Interviewer: The target is a DUF4440 domain-containing protein from Alphaproteobacteria: MRGAAASLRSALLCVFVCGAFHSALAHSPGVDDQDQAAAHEVEAFREFVKRAVDAKDIHALRILYADSFTHTHGSGRMDGKDTRIVSVMAGEPLIENAPADDIRFRVHGEHTIIVTGRSPILNTKENKTYQFRWMAVYVKQGQDWKLAASQATRLP

The starting design is a 67-residue minibinder: VRRRRSDDGVDAVGLTPRERRRMERRVRPILLRYLEEENPDGYITIDEEGIDRLVDWIVDELARAMR

Co-folded model of the target and the binder:
Amino acid sequence: MRGAAASLRSALLCVFVCGAFHSALAHSPGVDDQDQAAAHEVEAFREFVKRAVDAKDIHALRILYADSFTHTHGSGRMDGKDTRIVSVMAGEPLIENAPADDIRFRVHGEHTIIVTGRSPILNTKENKTYQFRWMAVYVKQGQDWKLAASQATRLP
Amino acid sequence: VRRRRSDDGVDAVGLTPRERRRMERRVRPILLRYLEEENPDGYITIDEEGIDRLVDWIVDELARAMR
Repeated sequence: MRGAAASLRSALLCVFVCGAFHSALAHSPGVDDQDQAAAHEVEAFREFVKRAVDAKDIHALRILYADSFTHTHGSGRMDGKDTRIVSVMAGEPLIENAPADDIRFRVHGEHTIIVTGRSPILNTKENKTYQFRWMAVYVKQGQDWKLAASQATRLP
Repeated sequence: VRRRRSDDGVDAVGLTPRERRRMERRVRPILLRYLEEENPDGYITIDEEGIDRLVDWIVDELARAMR
């Protein structure tokens, strides 16, 4: 979606015309069109990762994850790229793509996006759902986005 | 289960169907035991299609490493 600049300005104009944009405009003007384009690219990338997991496509996932990828568990244990892919293929929830609330994108230039969210995750041993706060870091390497890091903490 | 095949009756990594099945039978229990040990908190659900794909992938990598 290369028209993000026009879309962003149109959205701002719509909010401005409705007269409810005063606070949002004060908090939004620092975000440039390139930052919004990068965020939209990562939204699409996150969908590609989800689709690759749904299709059980290990080779696609090995392209989508950065070679230096790590996932950090609440215990402090860290999975590397292939270890994480094994766990997700075996049925561990793809937590950074689970249904979520309080999802936020933090843009740090054209090549780095941090996404955070809160997701309910079923523990099958206990048959109980726990809330998790998660973070995922996406980096652009050349023309390609990669999932570079993720971390999740179970909430009380 | 889908496999890549050559005209010589071996797949892309040089295994006959019989050799591949033999390797799969050895790899699958090892993978499942590993996953049980890595699932102390109960978040890995054991997705059978995912296990099938993992076994195929591991067999491919082992065959390549043996060349």

Where do they meet?

Designer: The binder's second helix lies against target Ile58, Val86 and Met89. The loop before it follows target Ala90 to Glu92 and Ile121 to Lys125, while salt bridges reach target Lys56 and Arg77. Every structure and outcome here is computed, not measured.

Interviewer: What does p.Ile44Arg/p.Asp47Met do? In the binder's loop, Ile44 rests on target Ala90 and Glu92. Asp47 pairs with target Lys56 and bonds backbone to backbone with Ala90.

Designer: The variant ranks far lower, with no reliable pose. Losing a hydrophobic contact and a salt bridge together may be too costly.

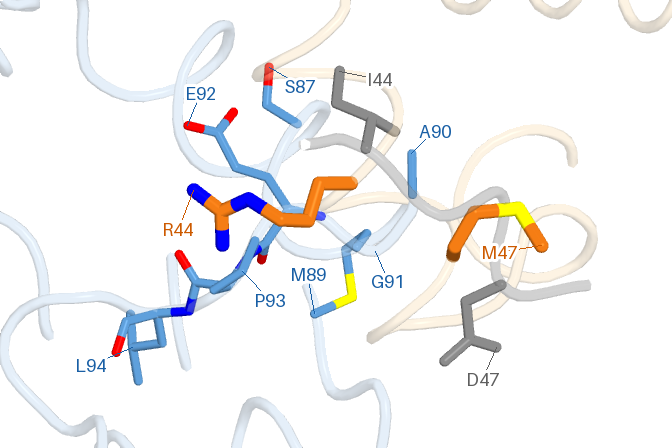
p.Ile44Arg/p.Asp47Met overlaid on the parent's pose near target Ala90 and Glu92, with old side chains gray, new ones orange and target residues blue. In every panel, a dashed line is a polar contact in that particular model; the text follows the consensus of the predictions, so the two can differ.

Interviewer: And p.Leu35Phe? Binder Leu35, in the first helix, touches target Ala90.

Designer: Predicted affinity decreases sharply, and the placement becomes uncertain. This particular interface may accommodate the ring poorly.

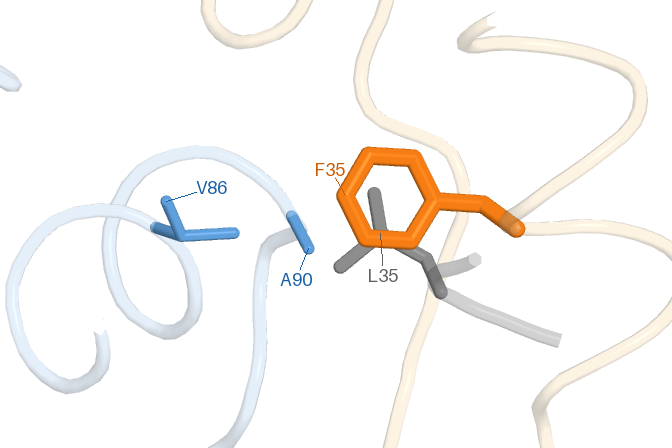
p.Leu35Phe beside target Val86 and Ala90.

Interviewer: How about p.Ile44Asp/p.Leu54Met? Besides Ile44, it replaces binder Leu54, which sits against target Ile58, Val86 and Met89.

Designer: The modelled interaction gets much weaker, with no dependable pose. Aspartate near target Glu92 could be repelled, though the swaps aren't separated.

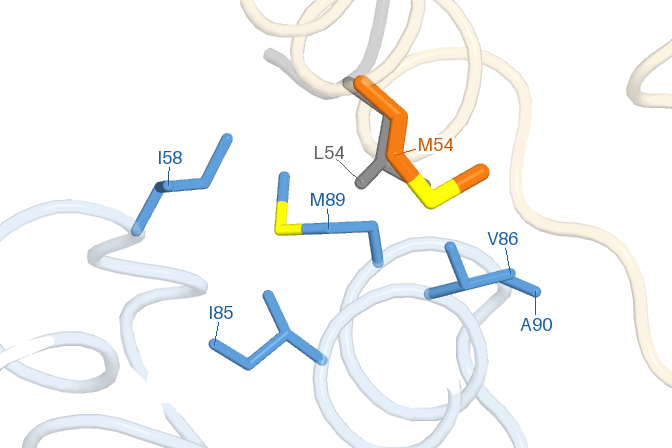
p.Leu54Met among target Ile58, Val86 and Met89.

Interviewer: Take p.Glu38Asp/p.Gly50Ala. In the binder's helices, Glu38 forms a salt bridge with target Arg77, and Gly50 grazes Lys56 and Met89.

Designer: It ranks far lower. The shorter Asp38 hardly reaches Arg77. Ala50 presses on Lys56 and Met89, while binder Ile46 and Ile51 lose their hold on Ala90, so the added methyl may displace the helix.

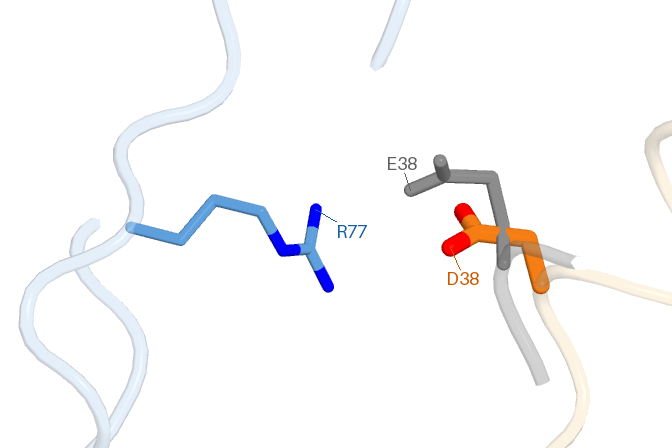
p.Glu38Asp beside target Arg77.

Interviewer: What about p.Asp47Gln/p.Leu54Met, changing the binder's partner for Lys56 and its leucine on the hydrophobic patch?

Designer: Predicted affinity decreases. Met54 still covers the patch and adds Ala90, but Gln47 offers Lys56 a hydrogen bond in place of a salt bridge, and binder Ile46 loses its backbone bond. The missing charge plausibly contributes.

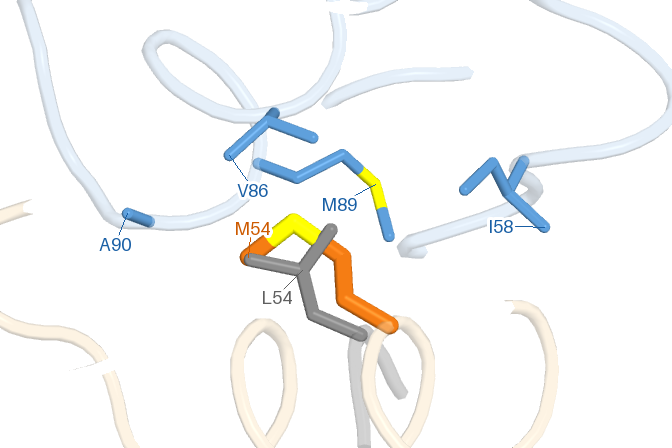
p.Leu54Met with target Ile58, Val86, Met89 and Ala90.

Interviewer: Consider p.Ile46Thr/p.Glu49Arg/p.Leu54Ser. Binder Ile46 bonds to the backbone of target Ala90, Glu49 leans on Lys56, and Leu54 covers the patch.

Designer: This ranks much lower and has no trustworthy pose. Serine probably leaves the patch uncovered, and arginine brings a positive charge toward Lys56.

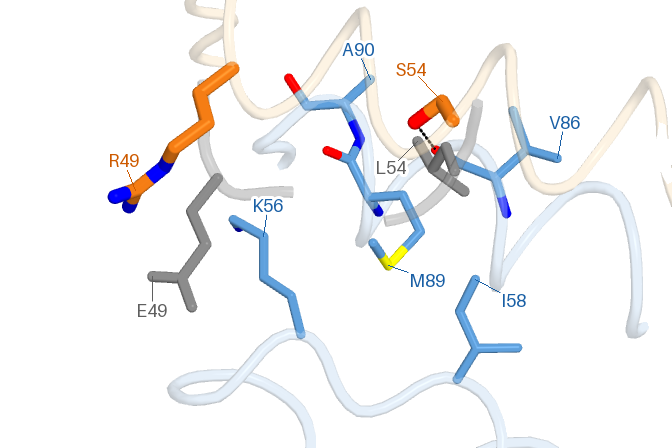
p.Glu49Arg/p.Leu54Ser near target Lys56, Ile58, Val86 and Met89.

Interviewer: And p.Ile46Ala/p.Arg53Ala/p.Leu54His? Alongside Ile46 and Leu54, it changes binder Arg53, which lies against target Lys56.

Designer: The modelled interaction weakens greatly, leaving the pose unresolved. Polar histidine may suit the greasy patch badly, but either alanine could matter too.

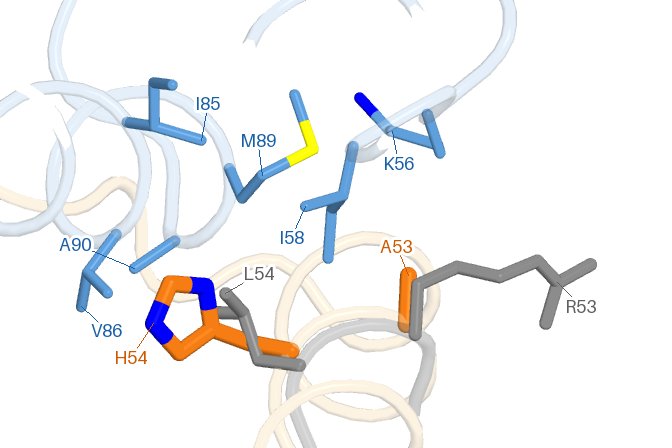
p.Arg53Ala/p.Leu54His overlaid on the parent's pose near target Lys56, Val86 and Met89.

Interviewer: What happens with p.Asp41Tyr/p.Tyr43Trp/p.Gly50Pro? Binder Asp41 has a backbone hydrogen bond with target Asn123, Tyr43 contacts Ile121 to Asn123 and Phe132, and Gly50 skims Lys56 and Met89.

Designer: Predicted affinity falls steeply. Tyr41 keeps its bond and Trp43 adds target Pro93 and Tyr130, yet binder Asp47 loses its salt bridge, and both it and Ile46 lose their backbone bonds to Ala90. Proline may distort that neighbouring stretch.

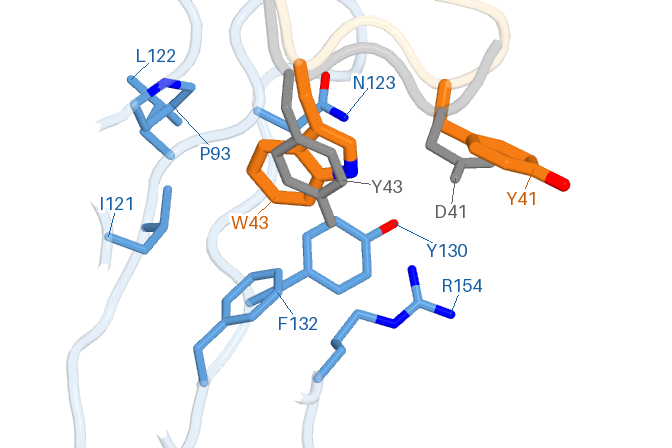
p.Asp41Tyr/p.Tyr43Trp near target Asn123, Tyr130 and Phe132.

Interviewer: How does p.Leu54Trp/p.Trp57Ile fare? Binder Trp57 lies a helical turn beyond Leu54, against target Ile58, Arg62 and Asp82.

Designer: It ranks far lower, without a credible pose. Moving the large ring probably crowds one spot and underfills the other.

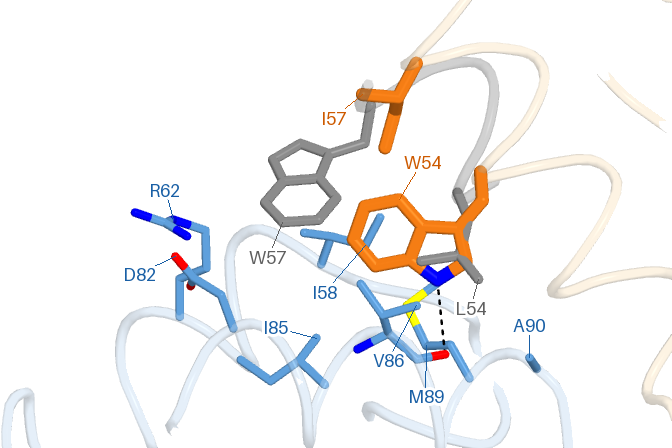
p.Leu54Trp/p.Trp57Ile near target Ile58, Arg62, Asp82 and Val86.

Interviewer: And p.Ile44Trp, at the binder position resting on Ala90 and Glu92?

Designer: The modelled interaction gets stronger, and this becomes the parent sequence. Trp44 spans target Ala90 through Pro93 and makes a backbone hydrogen bond with Thr124. Binder Tyr43 leaves Ile121 and Phe132 but gains a backbone bond to Thr124. The broad ring likely covers the target's loop better than isoleucine.

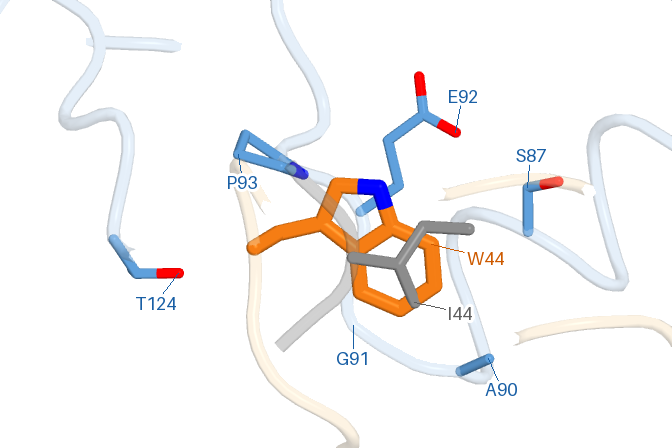
p.Ile44Trp beside target Ala90 to Pro93 and Thr124.

Interviewer: What about p.Tyr43Leu/p.Trp44Ile? Binder Tyr43 now touches target Pro93 and Asn123 and bonds to Glu92 and Thr124, while Trp44 covers Ala90 to Pro93.

Designer: That ranks lower. Leu43 meets Asn123 and Phe132, Ile44 falls short of Pro93, and neither bonds to Thr124. This fits a preference for large rings here.

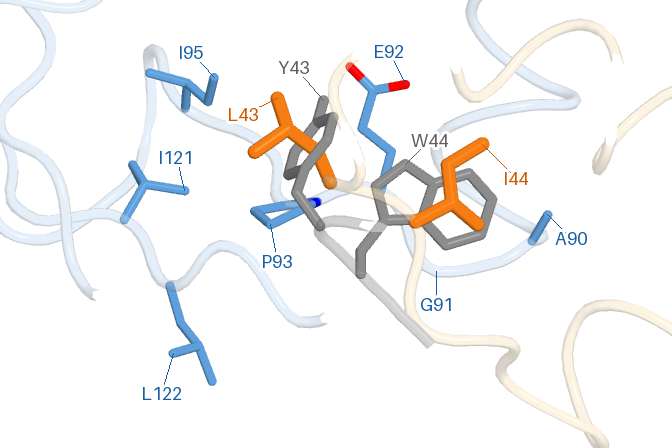
p.Tyr43Leu/p.Trp44Ile near target Ala90 to Pro93, Ile121 and Leu122.

Interviewer: Take p.Tyr43Trp/p.Leu54Ile, changing that same tyrosine and the leucine now on target Ile58, Val86, Met89 and Ala90.

Designer: Predicted affinity increases, and both swaps enter the parent sequence. Trp43 reaches target Ile121 to Asn123, Tyr130, Phe132 and Arg154, keeping the backbone bond to Thr124. Ile54 retains leucine's partners. The wider aromatic contact is a likely contributor, though it isn't isolated. Trp43's earlier poor showing may therefore reflect its companions.

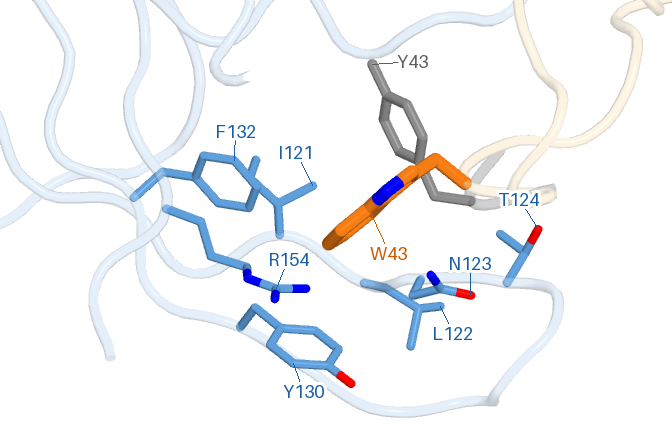
p.Tyr43Trp among target Ile121, Tyr130, Phe132 and Arg154.

Interviewer: And p.Glu38Val/p.Ile46Phe/p.Arg53Ala? Binder Glu38 pairs with target Arg77 but also sits near Asp79. Ile46 only brushes Ala90, and Arg53 touches Lys56 and bonds to Ala55's backbone.

Designer: The variant ranks higher and becomes the parent sequence. Val38 rests against Arg77 and keeps a backbone hydrogen bond with it, while Phe46 and Ala53 make little contact. Removing like charges near Asp79 and Lys56 may help, but no single swap can be credited.

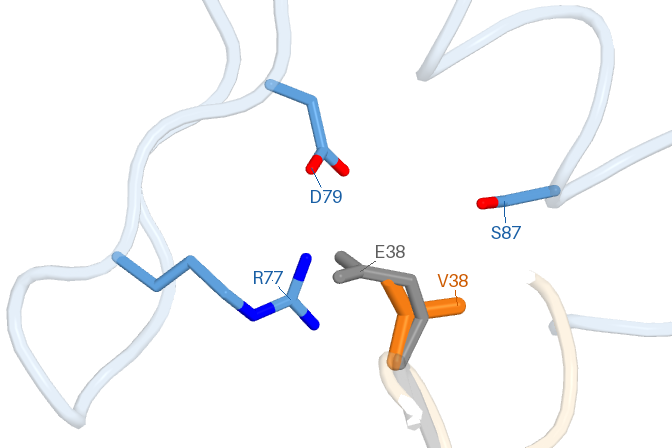
p.Glu38Val near target Arg77 and Asp79.

Interviewer: What does p.Arg5Leu do? Binder Arg5, near the N-terminus, has no lasting target contact.

Designer: Predicted affinity is essentially unchanged, so the parent sequence stays. Leucine finds no steady partner either.

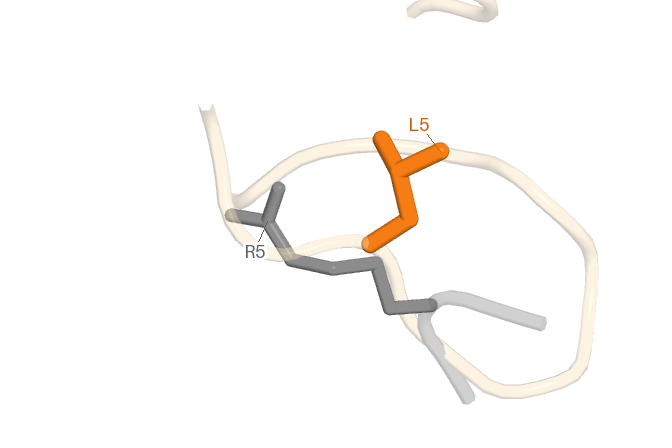
p.Arg5Leu, with no target residue close enough to draw.

Interviewer: And p.Arg2Ala/p.Asp52Ala? Neither binder residue, in the tail or the second helix, holds the target.

Designer: It ranks about level and isn't kept. Both alanines stay out of the interface, which probably explains it.

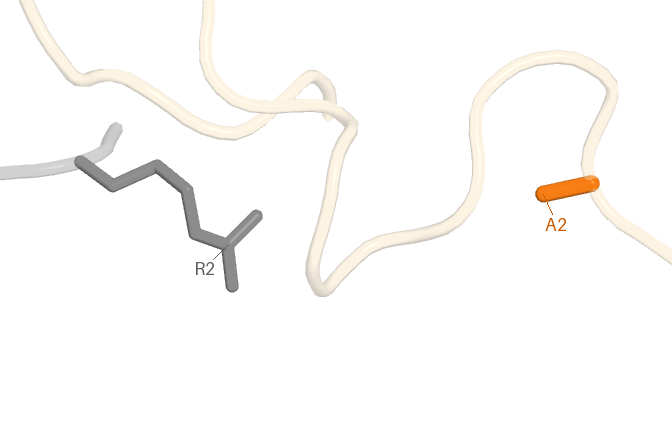
p.Arg2Ala, with the old binder overlaid on the new pose and no target residue nearby.

Interviewer: How about p.Ser6Asp/p.Val10Arg, at binder loop positions also lacking stable contacts?

Designer: The modelled interaction stays much the same, as the new charges engage nothing on the target. The parent sequence stands.

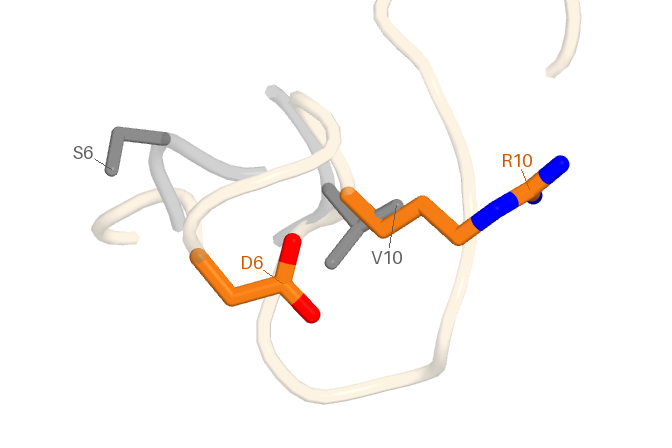
p.Ser6Asp/p.Val10Arg, with the old binder overlaid on the new pose and no target residue nearby.

Interviewer: What about p.Leu35Phe/p.Asp41Phe/p.Asp47Gln? Binder Leu35 touches target Ala90, Asp41 grazes Asn123 and Lys125, and Asp47 holds Lys56 and Ala90.

Designer: It ranks lower. Phe35 now finds a place against Val86, Ser87 and Ala90, and Phe41 remains peripheral. Gln47 again trades the salt bridge for a hydrogen bond, and binder Trp43 slips off Ile121 and Leu122. Either loss could outweigh the new packing.

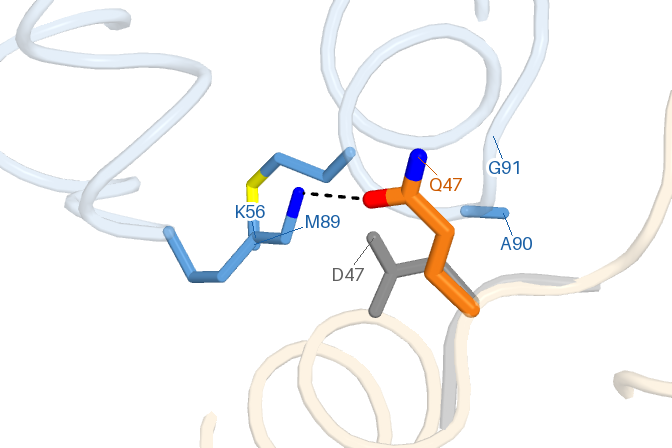
p.Asp47Gln beside target Lys56, Met89, Ala90 and Gly91.

Interviewer: Which design comes out best?

Designer: The one carrying p.Glu38Val/p.Tyr43Trp/p.Ile44Trp/p.Ile46Phe/p.Arg53Ala/p.Leu54Ile. It ranks far higher than the start, with a confidently predicted interface: VRRRRSDDGVDAVGLTPRERRRMERRVRPILLRYLEEVNPDGWWTFDEEGIDAIVDWIVDELARAMR

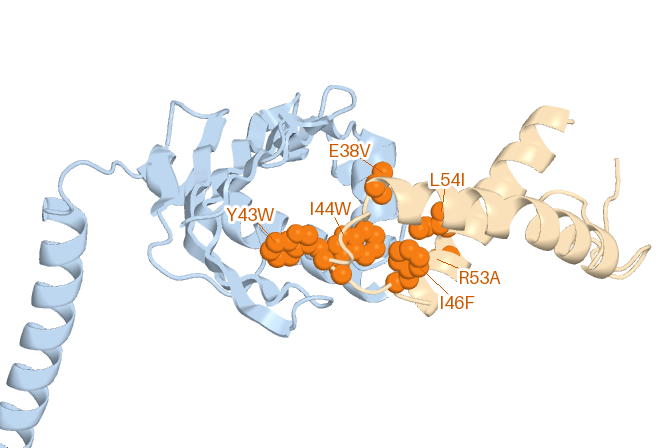
The final complex, with the target pale blue, the binder pale orange and changed side chains as orange spheres.

Interviewer: So what does this target want from a binder?

Designer: The predictions favor tryptophan at binder position 44, over target Ala90 to Pro93, the only gain traced to a single swap. They also favor tryptophan at 43, against Ile121, Tyr130 and Phe132, with backbone bonds from positions 42 and 43 to Thr124 and Lys125. Binder Asp47 pairs with target Lys56 and bonds to Ala90's backbone. The hydrophobic patch suits leucine or isoleucine at 54, with Trp57 against Ile58 and Arg62. Leu35 rests on Ala90, and valine can serve at 38, beside Arg77.

The predictions disfavor phenylalanine at 35. With less certainty, because these swaps come in combinations, they also disfavor charge at 44, a neutral residue at 47, alanine or proline in place of Gly50, and polar or oversized side chains at 54. Swaps in the binder's N-terminal tail make little predicted difference.